# Fitting a nanobody to a methionine-rich surface on an SCP2 domain

The starting design is a 123-residue nanobody (VHH) that sits against a largely helical face of an SCP2 sterol-binding domain-containing protein from Bacteroidota.

Target sequence: MDLTTATQKVQEKLQAAAGSLDATVKFVLGSEGTVFLNGNTNEVSNEDQDAQCTVMMEMADFHSMMDGDLNPMSAFMGGQMKIEGDMSVAMKLSSIFG

Starting design: QVQLQESGGGLVQAGGSLRLSCTTSGFTSSIHVLSWFRQAPGEEREFVGAIRVSDGYTDYADSVKGRFTISRDNAKNTFYLQMNSLKTEDTAVYYCAAAALDPTSPGTYRAYWGQGTQVTVSS

Co-folded model of the target and the binder:
């Protein structure tokens, strides 16, 4: 999975769950780049902006998560996902990406 | 020192119920999320469910949804996993795990794990 595909999948999930995320989230996907999402405006970009919740993981693990093969809480507790900022926002990601 | 201690595991017949406890102590910051995981012999550790401490929001793996319930007892810093309608495939070591702020890396969350408690469901 490349950054363009990851960005499209995030956009699709965010649009499908419109209004359920009222926060900003930044995915830092290893060396592949950044996917920034604003749940208040339903916008997704690849710009590296400050977010209320920053999620750091490798692209391979992100791909597994987007495919439903890796639960977000499992990824965090297993060390595939690192979280900075507002952890309560990260729990909402399970409902959006699950 | 941070501690998570599971208890309440044991042998139970299929169709039965069991309640596990996770007692937490020694945290310097609030626990944000409490999760339950399980691991059967020769398998990877599997997510069971989680509770967000701030508002009580819960999420469960599909395999246990409707049968397992996570709750907490504020007075004793204790979290529970109520397991109903148990099946032989629920046999595993069950772990509780907490997400809390890492005191050595500001703004970052860290996972803390218990030692595990064995649940055996016999047919």
């Amino acid at each position: 999975m490349d950054l363009t595909t990851a960005t499209q999948k995030v956009q699709e999930k965010l649009q499908a769950a419109a209004g359920s995320l009222d926060a900003t989230v930044k995915f830092v996907l290893g060396s592949e780049g950044t996917v920034f999402l604003n749940g208040n405006t339903n916008e997704v970009s690849n710009e590296d902006q400050d977010a209320q919740c920053t999620v750091m993981m490798e692209m391979a693990d992100f791909h597994s998560m987007m495919d439903g093969d890796l639960n977000p809480m499992s990824a965090f507790m297993g060390g595939q996902m690192k979280i900075e900022g507002d952890m309560s926002v990260a729990m909402k990601l399970s409902s959006i990406f699950g | 020192q941070v501690q998570l201690q599971e208890s309440g595991g044991g042998l139970v017949q299929a169709g039965g119920s069991l309640r596990l406890s996770c007692t937490t102590s020694g945290f310097t910051s609030s626990i944000h999320v409490l999760s339950w995981f399980r691991q059967a012999p020769g398998e990877e550790r599997e997510f069971v469910g989680a509770i967000r401490v701030s508002d009580g929001y819960t999420d469960y793996a599909d395999s246990v949804k409707g049968r397992f319930t996570i709750s907490r007892d504020n007075a004793k810093n204790t979290f529970y996993l109520q397991m109903n309608s148990l099946k032989t495939e629920d046999t595993a070591v069950y772990y509780c795990a907490a997400a809390a702020l890492d005191p050595t890396s500001p703004g970052t969350y860290r996972a803390y794990w218990g030692q595990g408690t064995q649940v055996t469901v016999s047919s």

Numbering runs sequentially along each chain, without an antibody scheme. All structures and outcomes here are computed from predicted interfaces, and none is measured.

In the binder's CDR3 loop, Tyr109 lies against target Phe76, Ile83 and Met87 and hydrogen-bonds to the target's backbone. Binder Ala97 and Ala111, with framework residues Phe37 and Trp113, gather around target Met77. Val33 in CDR1 meets target Met73, Met87 and Met91, while Arg52 and Tyr57 in CDR2 also rest on Met91.

Each variant is compared with the parent sequence, the best design up to that point.

## Ala50→Val, Thr108→Ser, Tyr109→Glu

Q: Binder Ala50 has no steady contact, Thr108 touches target Glu84, and Tyr109 covers target Phe76, Ile83 and Met87. Is this variant worth synthesizing for tighter binding?

A: No, it is predicted to bind worse. No reliable pose emerges, but a plausible cause is the exchange of an aromatic ring for a charge beside hydrophobic side chains.

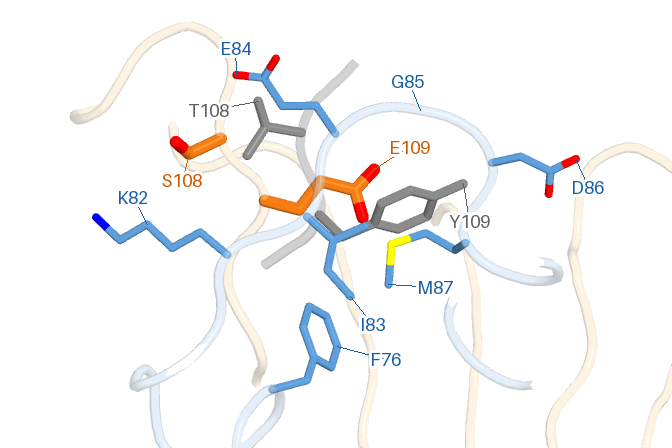
Tyr109→Glu and Thr108→Ser near target Phe76, Ile83, Glu84 and Met87, with old side chains gray, new ones orange and target residues blue. Here and below, any dashes link polar atoms that lie close in one sampled model; the text counts only contacts that most of the models share.

## Arg110→Ser, Ala111→Gly

Q: Binder Arg110 grazes target Phe76, and Ala111 rests on target Met77. Would a variant with both trimmed outcompete the parent sequence?

A: Yes, by a wide predicted margin, and both mutations are carried forward. Ser110 still grazes Phe76, and Gly111 only brushes Phe76 and Met77. Elsewhere, binder Ala50 reaches target Met91, and binder Arg52 nears the like charge of target Lys92. Less bulk may let the loop settle better, though neither mutation can be credited alone.

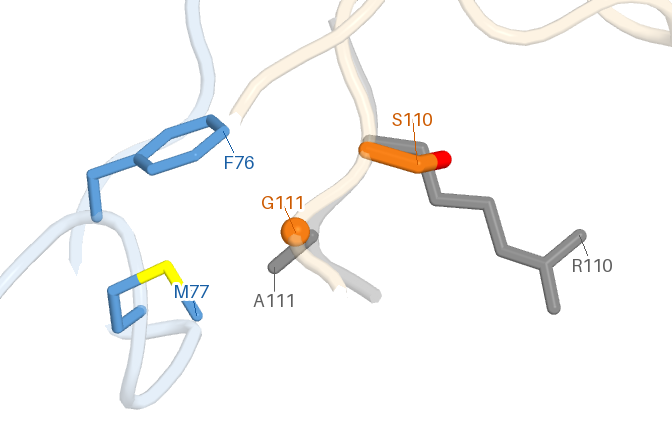
Ala111→Gly and Arg110→Ser beside target Phe76 and Met77.

## Thr108→Ser, Gly111→Arg, Tyr112→Phe

Q: Binder Thr108 touches target Glu84, while Gly111 and Tyr112 skim target Met77. If we introduce these mutations, should we expect improvement?

A: No, expect a decline. Ser108 hydrogen-bonds to Glu84, Arg111 presses on target Phe76 and Met77, and Phe112 stays marginal. The added contacts may not repay the cost of putting a long, charged side chain on a nonpolar patch.

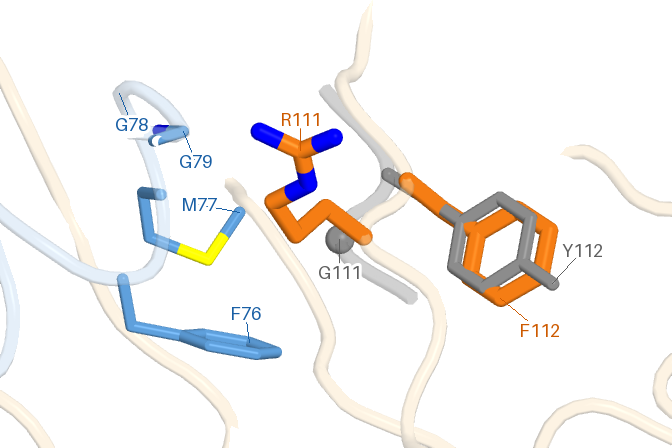
Gly111→Arg and Tyr112→Phe near target Phe76, Met77, Gly78 and Gly79.

## Thr108→Lys, Tyr109→His, Tyr112→Ile

Q: Binder Thr108 meets target Glu84, Tyr112 grazes target Met77, and Tyr109 hydrogen-bonds to the target backbone at Ile83, Gly85 and Met87. Is this variant worth making?

A: No, its predicted binding is weaker. Lys108 gains a salt bridge with Glu84, and Ile112 remains peripheral. His109 keeps most of the ring packing but hydrogen-bonds only to Gly85, a loss that probably outweighs the new charge pair.

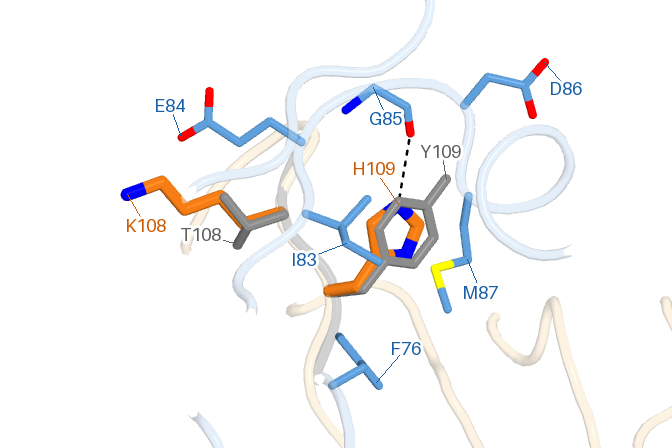
Tyr109→His and Thr108→Lys near target Phe76, Ile83, Glu84, Gly85 and Met87.

## Tyr57→Phe, Gly111→Leu

Q: Binder Tyr57 rests on target Met91, and Gly111 brushes target Phe76 and Met77. Would this more hydrophobic variant outcompete the parent sequence?

A: No, it is predicted to lose badly, and it cannot be placed with confidence. Position 57 sheds only a hydroxyl, so crowding by Leu111 seems the likelier cause.

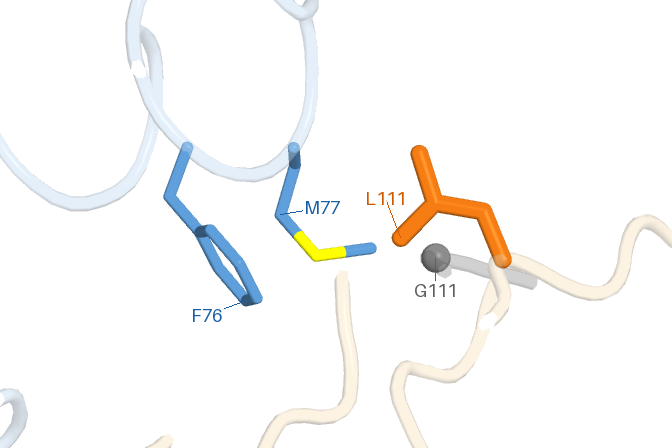
Gly111→Leu beside target Phe76 and Met77.

## Ala99→Leu, Tyr109→Ile, Gly111→Arg

Q: Binder Ala99 and Tyr109 both lean on target Phe76, which Gly111 only skims. Should we expect these mutations to improve the binder?

A: No, expect a steep decline. The nanobody shifts: Leu99 meets target Met77, Ile109 retains only target Met87, and Arg111 hydrogen-bonds to the backbone of Phe76 and Met77. Removing the tyrosine while enlarging its neighbors probably unseats the loop.

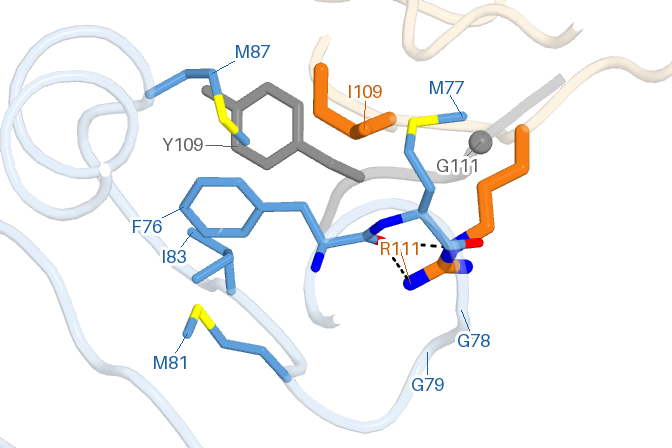
Tyr109→Ile and Gly111→Arg near target Phe76, Met77, Ile83 and Met87.

## Ser35→Asp, Asp59→Tyr, Ala97→Arg

Q: Binder Ser35 grazes target Met73, Asp59 skims target Met91 and Ser94, and Ala97 sits against target Met77. Does this variant merit synthesis?

A: No, it is predicted to bind far worse. There is no dependable pose to inspect, but Asp35 and Arg97 would bring charges against methionines, where shedding their surrounding water is likely costly.

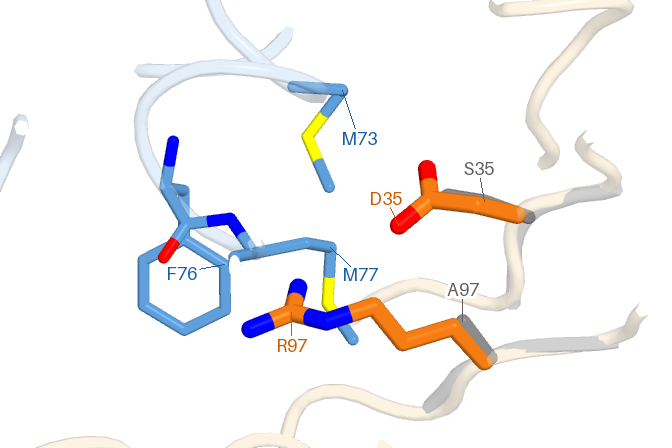
Ala97→Arg and Ser35→Asp, laid onto the earlier design's pose, near target Met73, Phe76 and Met77.

## Ser54→Asn, Tyr109→Arg

Q: Binder Ser54 just reaches target Ser88, while Tyr109 lies across target Phe76, Ile83, Gly85 and Met87. Would this variant beat the parent sequence to the target?

A: No, it is expected to lose heavily, and its placement is uncertain. Arginine is long and can donate hydrogen bonds, but its charge probably makes it a poor substitute for tyrosine on this hydrophobic patch.

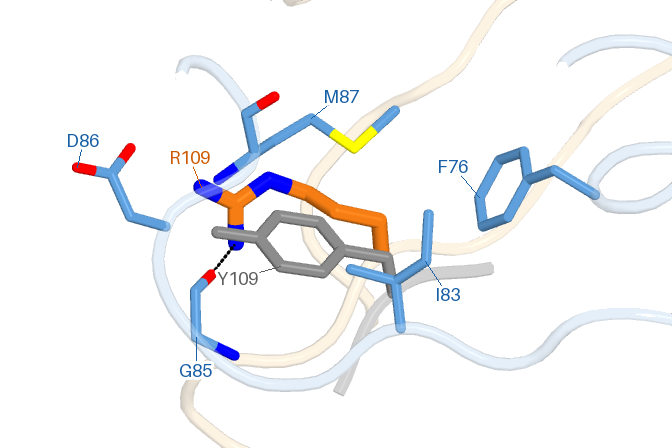
Tyr109→Arg near target Phe76, Ile83, Gly85 and Met87.

## His32→Thr, Arg52→Ser, Leu101→Arg

Q: Binder His32 grazes target Met87, and Leu101 has no steady contact. Binder Arg52 touches target Met91 and hydrogen-bonds to target Ser88, close to target Lys92. If we replace all three, should the binder improve?

A: Yes, a large improvement is expected, and this becomes the parent sequence. Thr32 settles on Met87 and Ser52 on Met91, while Arg101 finds no steady partner. Binder Asp55 now forms a salt bridge with Lys92. Relief of repulsion between Arg52 and that lysine plausibly contributes, although the mutations are not tested separately.

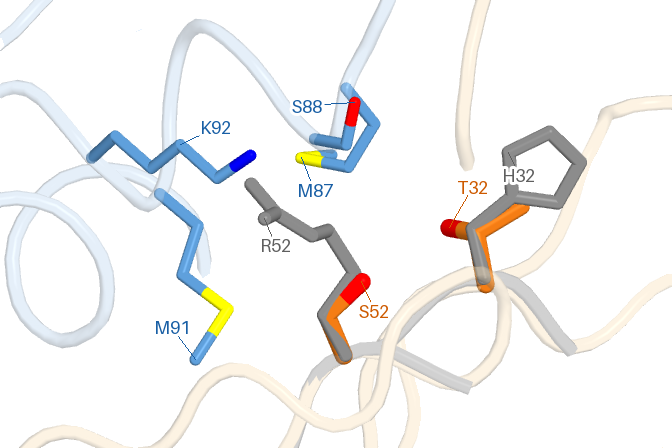
Arg52→Ser and His32→Thr near target Met87, Ser88, Met91 and Lys92.

## Asp59→Tyr, Gly107→Arg, Tyr109→Trp

Q: All three binder residues hydrogen-bond to the target: Asp59 to Ser94, Gly107 to Gly85, and Tyr109 to Gly85 and Met87. Is this bulkier variant worth synthesizing?

A: No, predicted binding is far weaker. Tyr59 bonds to the backbone of Ser94, but Arg107 only grazes target Ile83, and Trp109 keeps hydrophobic contact without the hydrogen bonds. Ring packing alone seems unable to replace the bonding around Gly85.

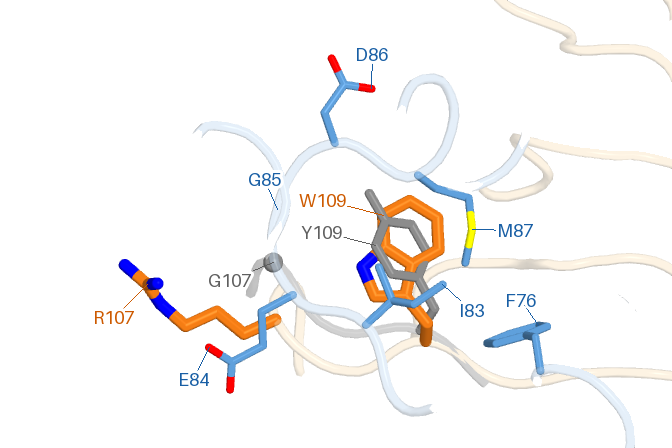
Tyr109→Trp and Gly107→Arg near target Phe76, Ile83, Gly85 and Met87.

## Tyr57→Trp, Thr58→Phe, Gly107→Asn

Q: Binder Tyr57 lies on target Met91 and Lys92, Thr58 brushes Met91, and Gly107 pairs backbone to backbone with target Gly85. Would this variant outcompete the parent sequence?

A: Plausibly not; they are predicted to be evenly matched, so the parent sequence stays. Trp57 covers the same residues, Phe58 makes no steady contact, and Asn107 keeps the backbone bond. Packing gained and lost elsewhere may cancel out.

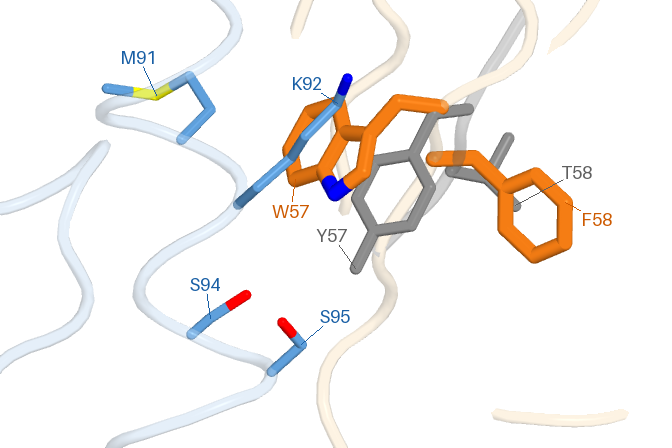
Tyr57→Trp and Thr58→Phe near target Met91, Lys92, Ser94 and Ser95.

## Ser52→Thr, Tyr57→Arg, Gly107→Arg

Q: Binder Ser52 and Tyr57 share target Met91, and Gly107 bonds to target Gly85. Should we expect a gain from these mutations?

A: No, expect no meaningful change, and the parent sequence stands. Thr52 touches target Ser88, Arg57 makes only glancing contact, and Arg107 keeps the Gly85 bond while adding packing there. Binder Asp55 loses its salt bridge with target Lys92, so that pair is either dispensable or offset by the new packing.

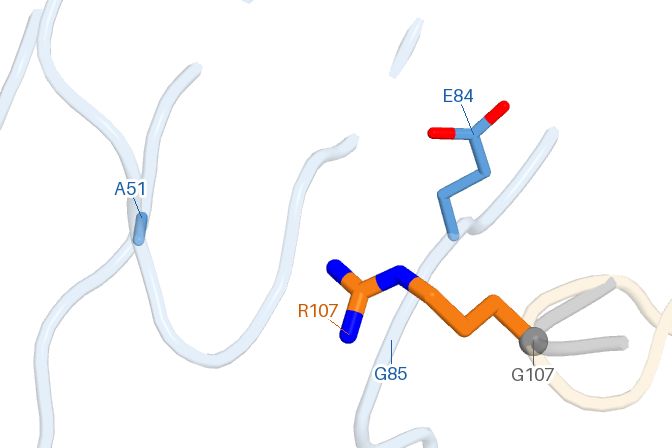
Gly107→Arg near target Ala51, Glu84 and Gly85.

## Tyr57→Pro, Ser110→Glu

Q: Binder Tyr57 covers target Met91 and Lys92, and Ser110 skims target Phe76. Is this variant worth making for tighter binding?

A: No, it is predicted to bind worse. Pro57 has no steady contact, and Glu110 still only skims Phe76. Since the Arg57 variant tolerates little contact here, proline's backbone constraint or the new negative charge may matter more than the lost ring.

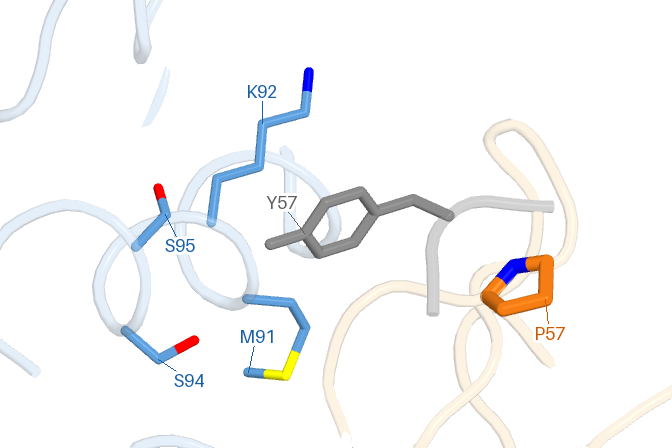
Tyr57→Pro near target Met91, Lys92, Ser94 and Ser95.

## Ala98→Tyr, Gly107→Ala, Tyr109→Gly

Q: Binder Ala98 grazes target Met77, while Gly107 and Tyr109 hold the target's backbone at Gly85. Would this variant win against the parent sequence?

A: No, it is predicted to fall far behind. Tyr98 stays marginal, Ala107 bonds to target Ile83 instead, and Gly109 merely skims the surface. Binder Ala97 also loses Met77. Deleting the side chain at 109 probably leaves a gap that nothing fills.

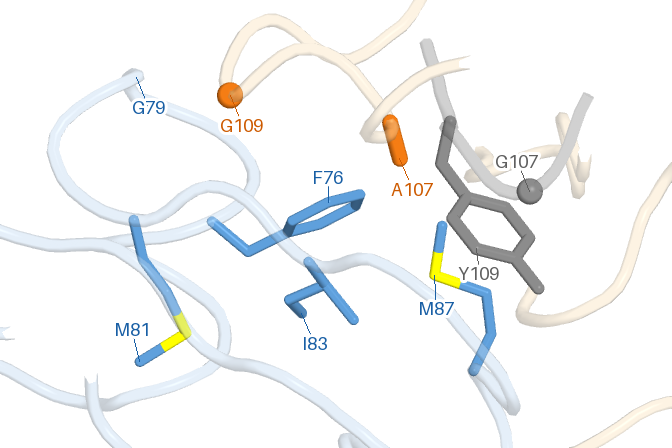
Tyr109→Gly and Gly107→Ala, with the old binder laid onto the new pose, near target Phe76, Ile83 and Met87.

## Thr32→Phe, Ser54→Ile, Ala99→Val

Q: Binder Thr32 touches target Met87, Ser54 brushes target Ser88, and Ala99 meets target Phe76. Should larger hydrophobic residues improve the binder?

A: No, a decline is expected. Phe32 and Ile54 keep the same partners, and Val99 reaches Met87 as well as Phe76. The contacts do not explain the loss.

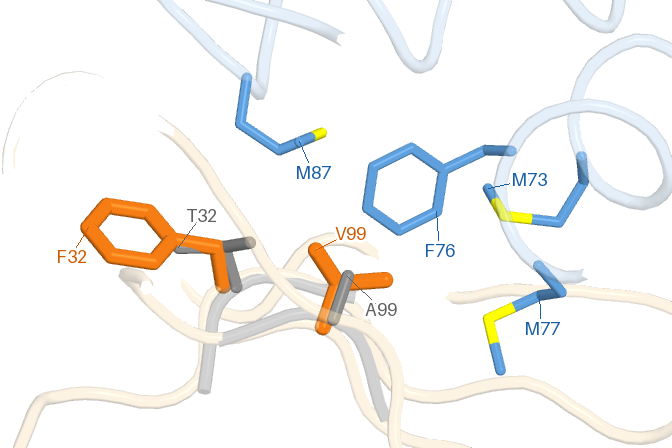
Ala99→Val and Thr32→Phe near target Met73, Phe76, Met77 and Met87.

## Ser52→Arg, Pro103→Arg, Thr108→Gly

Q: Binder Ser52 rests on target Met91, Thr108 meets target Glu84, and Pro103 has no steady partner. Is this variant worth synthesizing?

A: No, computed binding is much worse. Arg52 regains its bond to target Ser88, Arg103 stays unengaged, and Gly108 hardly reaches Glu84. Binder Thr32 and Val33 lose target Met87, and binder Asp55 loses target Lys92. This supports the idea that arginine suits position 52 poorly, though Gly108 may also loosen CDR3.

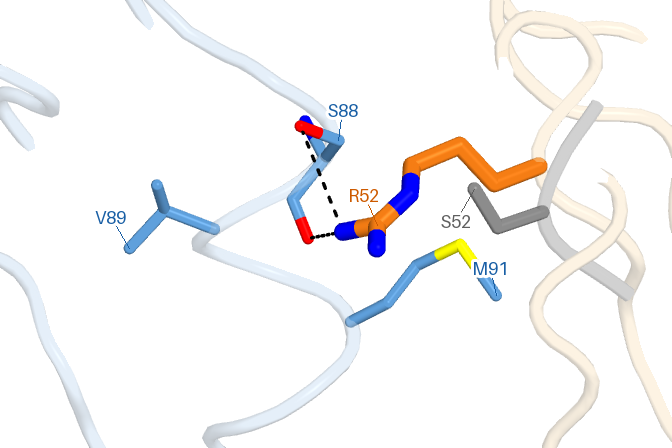
Ser52→Arg near target Ser88, Val89 and Met91.

## Ala99→Leu, Tyr109→Leu

Q: Binder Ala99 and Tyr109 share target Phe76, and the tyrosine also bonds to target Gly85 and Met87. Would the double-leucine variant outcompete the parent sequence?

A: No, it is predicted to lose by a wide margin. Leu99 adds target Met73, Met77 and Met87, while Leu109 keeps much of the packing but none of the hydrogen bonds. Extra hydrophobic contact apparently cannot replace those bonds, and Leu99 may crowd the site.

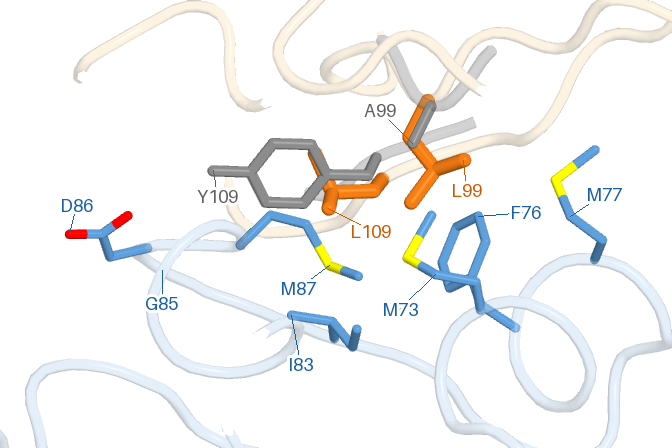
Tyr109→Leu and Ala99→Leu near target Met73, Phe76, Met77, Ile83 and Met87.

## Asp102→Ser, Pro103→Arg, Ser105→Arg

Q: None of these binder CDR3 residues touches the target steadily. If we mutate them, should we expect improvement?

A: Yes, improvement is expected, and all three mutations are kept. The new residues make no steady contact either. Elsewhere, binder Ala99 gains target Met87, and binder Ala50 takes over from Ser52 on target Met91. Altered loop shape or overall charge may be responsible, but the contacts do not settle it.

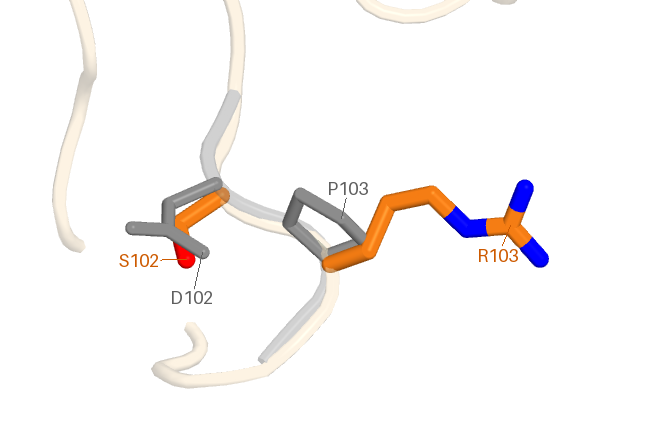
Asp102→Ser and Pro103→Arg, with no target residue close enough to draw.

## Asp55→Trp, Ala98→Phe, Ala99→Tyr

Q: Binder Asp55 pairs with target Lys92, Ala98 grazes target Met77, and Ala99 fits against target Phe76 and Met87. Is this aromatic variant worth making?

A: No, it is predicted to bind far worse, with no trustworthy pose. Large rings probably overfill the space at the two alanines, and tryptophan cannot form the salt bridge.

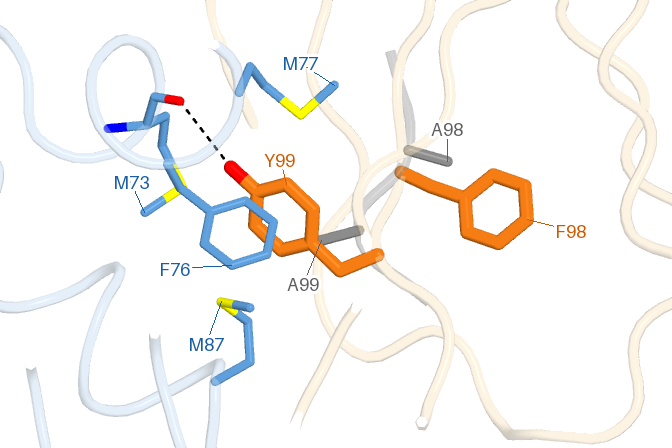
Ala99→Tyr and Ala98→Phe near target Met73, Phe76, Met77 and Met87.

## The resulting design and what the target favors

The best design combines His32→Thr, Arg52→Ser, Leu101→Arg, Asp102→Ser, Pro103→Arg, Ser105→Arg, Arg110→Ser and Ala111→Gly. It is predicted to bind far better than the starting design, through a confidently modelled interface.

Final sequence: QVQLQESGGGLVQAGGSLRLSCTTSGFTSSITVLSWFRQAPGEEREFVGAISVSDGYTDYADSVKGRFTISRDNAKNTFYLQMNSLKTEDTAVYYCAAAARSRTRPGTYSGYWGQGTQVTVSS

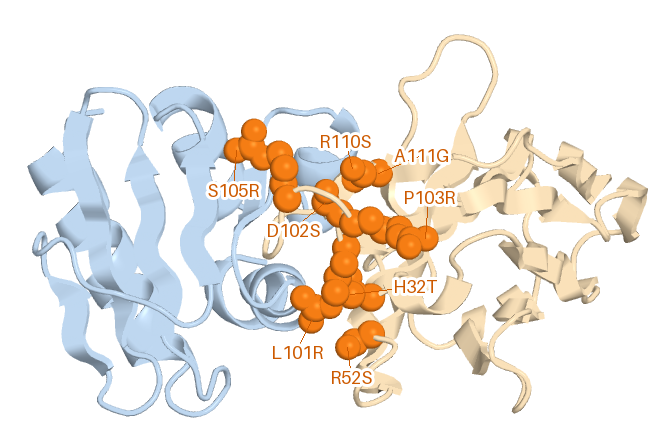
The final complex, with the target pale blue, the binder pale orange and side chains that differ from the start as orange spheres.

The predictions favor tyrosine at binder position 109, where it both covers target Phe76, Ile83 and Met87 and hydrogen-bonds to the target's backbone. Every variant replacing it fares worse, although each carries other mutations too. Binder position 107 accepts larger residues in the variants that preserve Tyr109 and the backbone bond to target Gly85.

Around target Phe76 and Met77, the predictions favor small binder residues: Ala97, Ala99 and Gly111. Binder Val33, Phe37, Phe47, Ala50 and Trp113 supply further hydrophobic contact with the target's methionines.

Near target Met91 and Lys92, they favor a small, neutral serine or threonine at binder position 52. Binder Asp55 adds a salt bridge, Asp59 bonds to target Asn71 and Ser94, and position 57 appears fairly tolerant of large side chains.

The changes to avoid, on these predictions, are losing Tyr109, returning arginine to binder position 52, and pushing bulk or charge against target Phe76 and Met77, even when that adds contacts.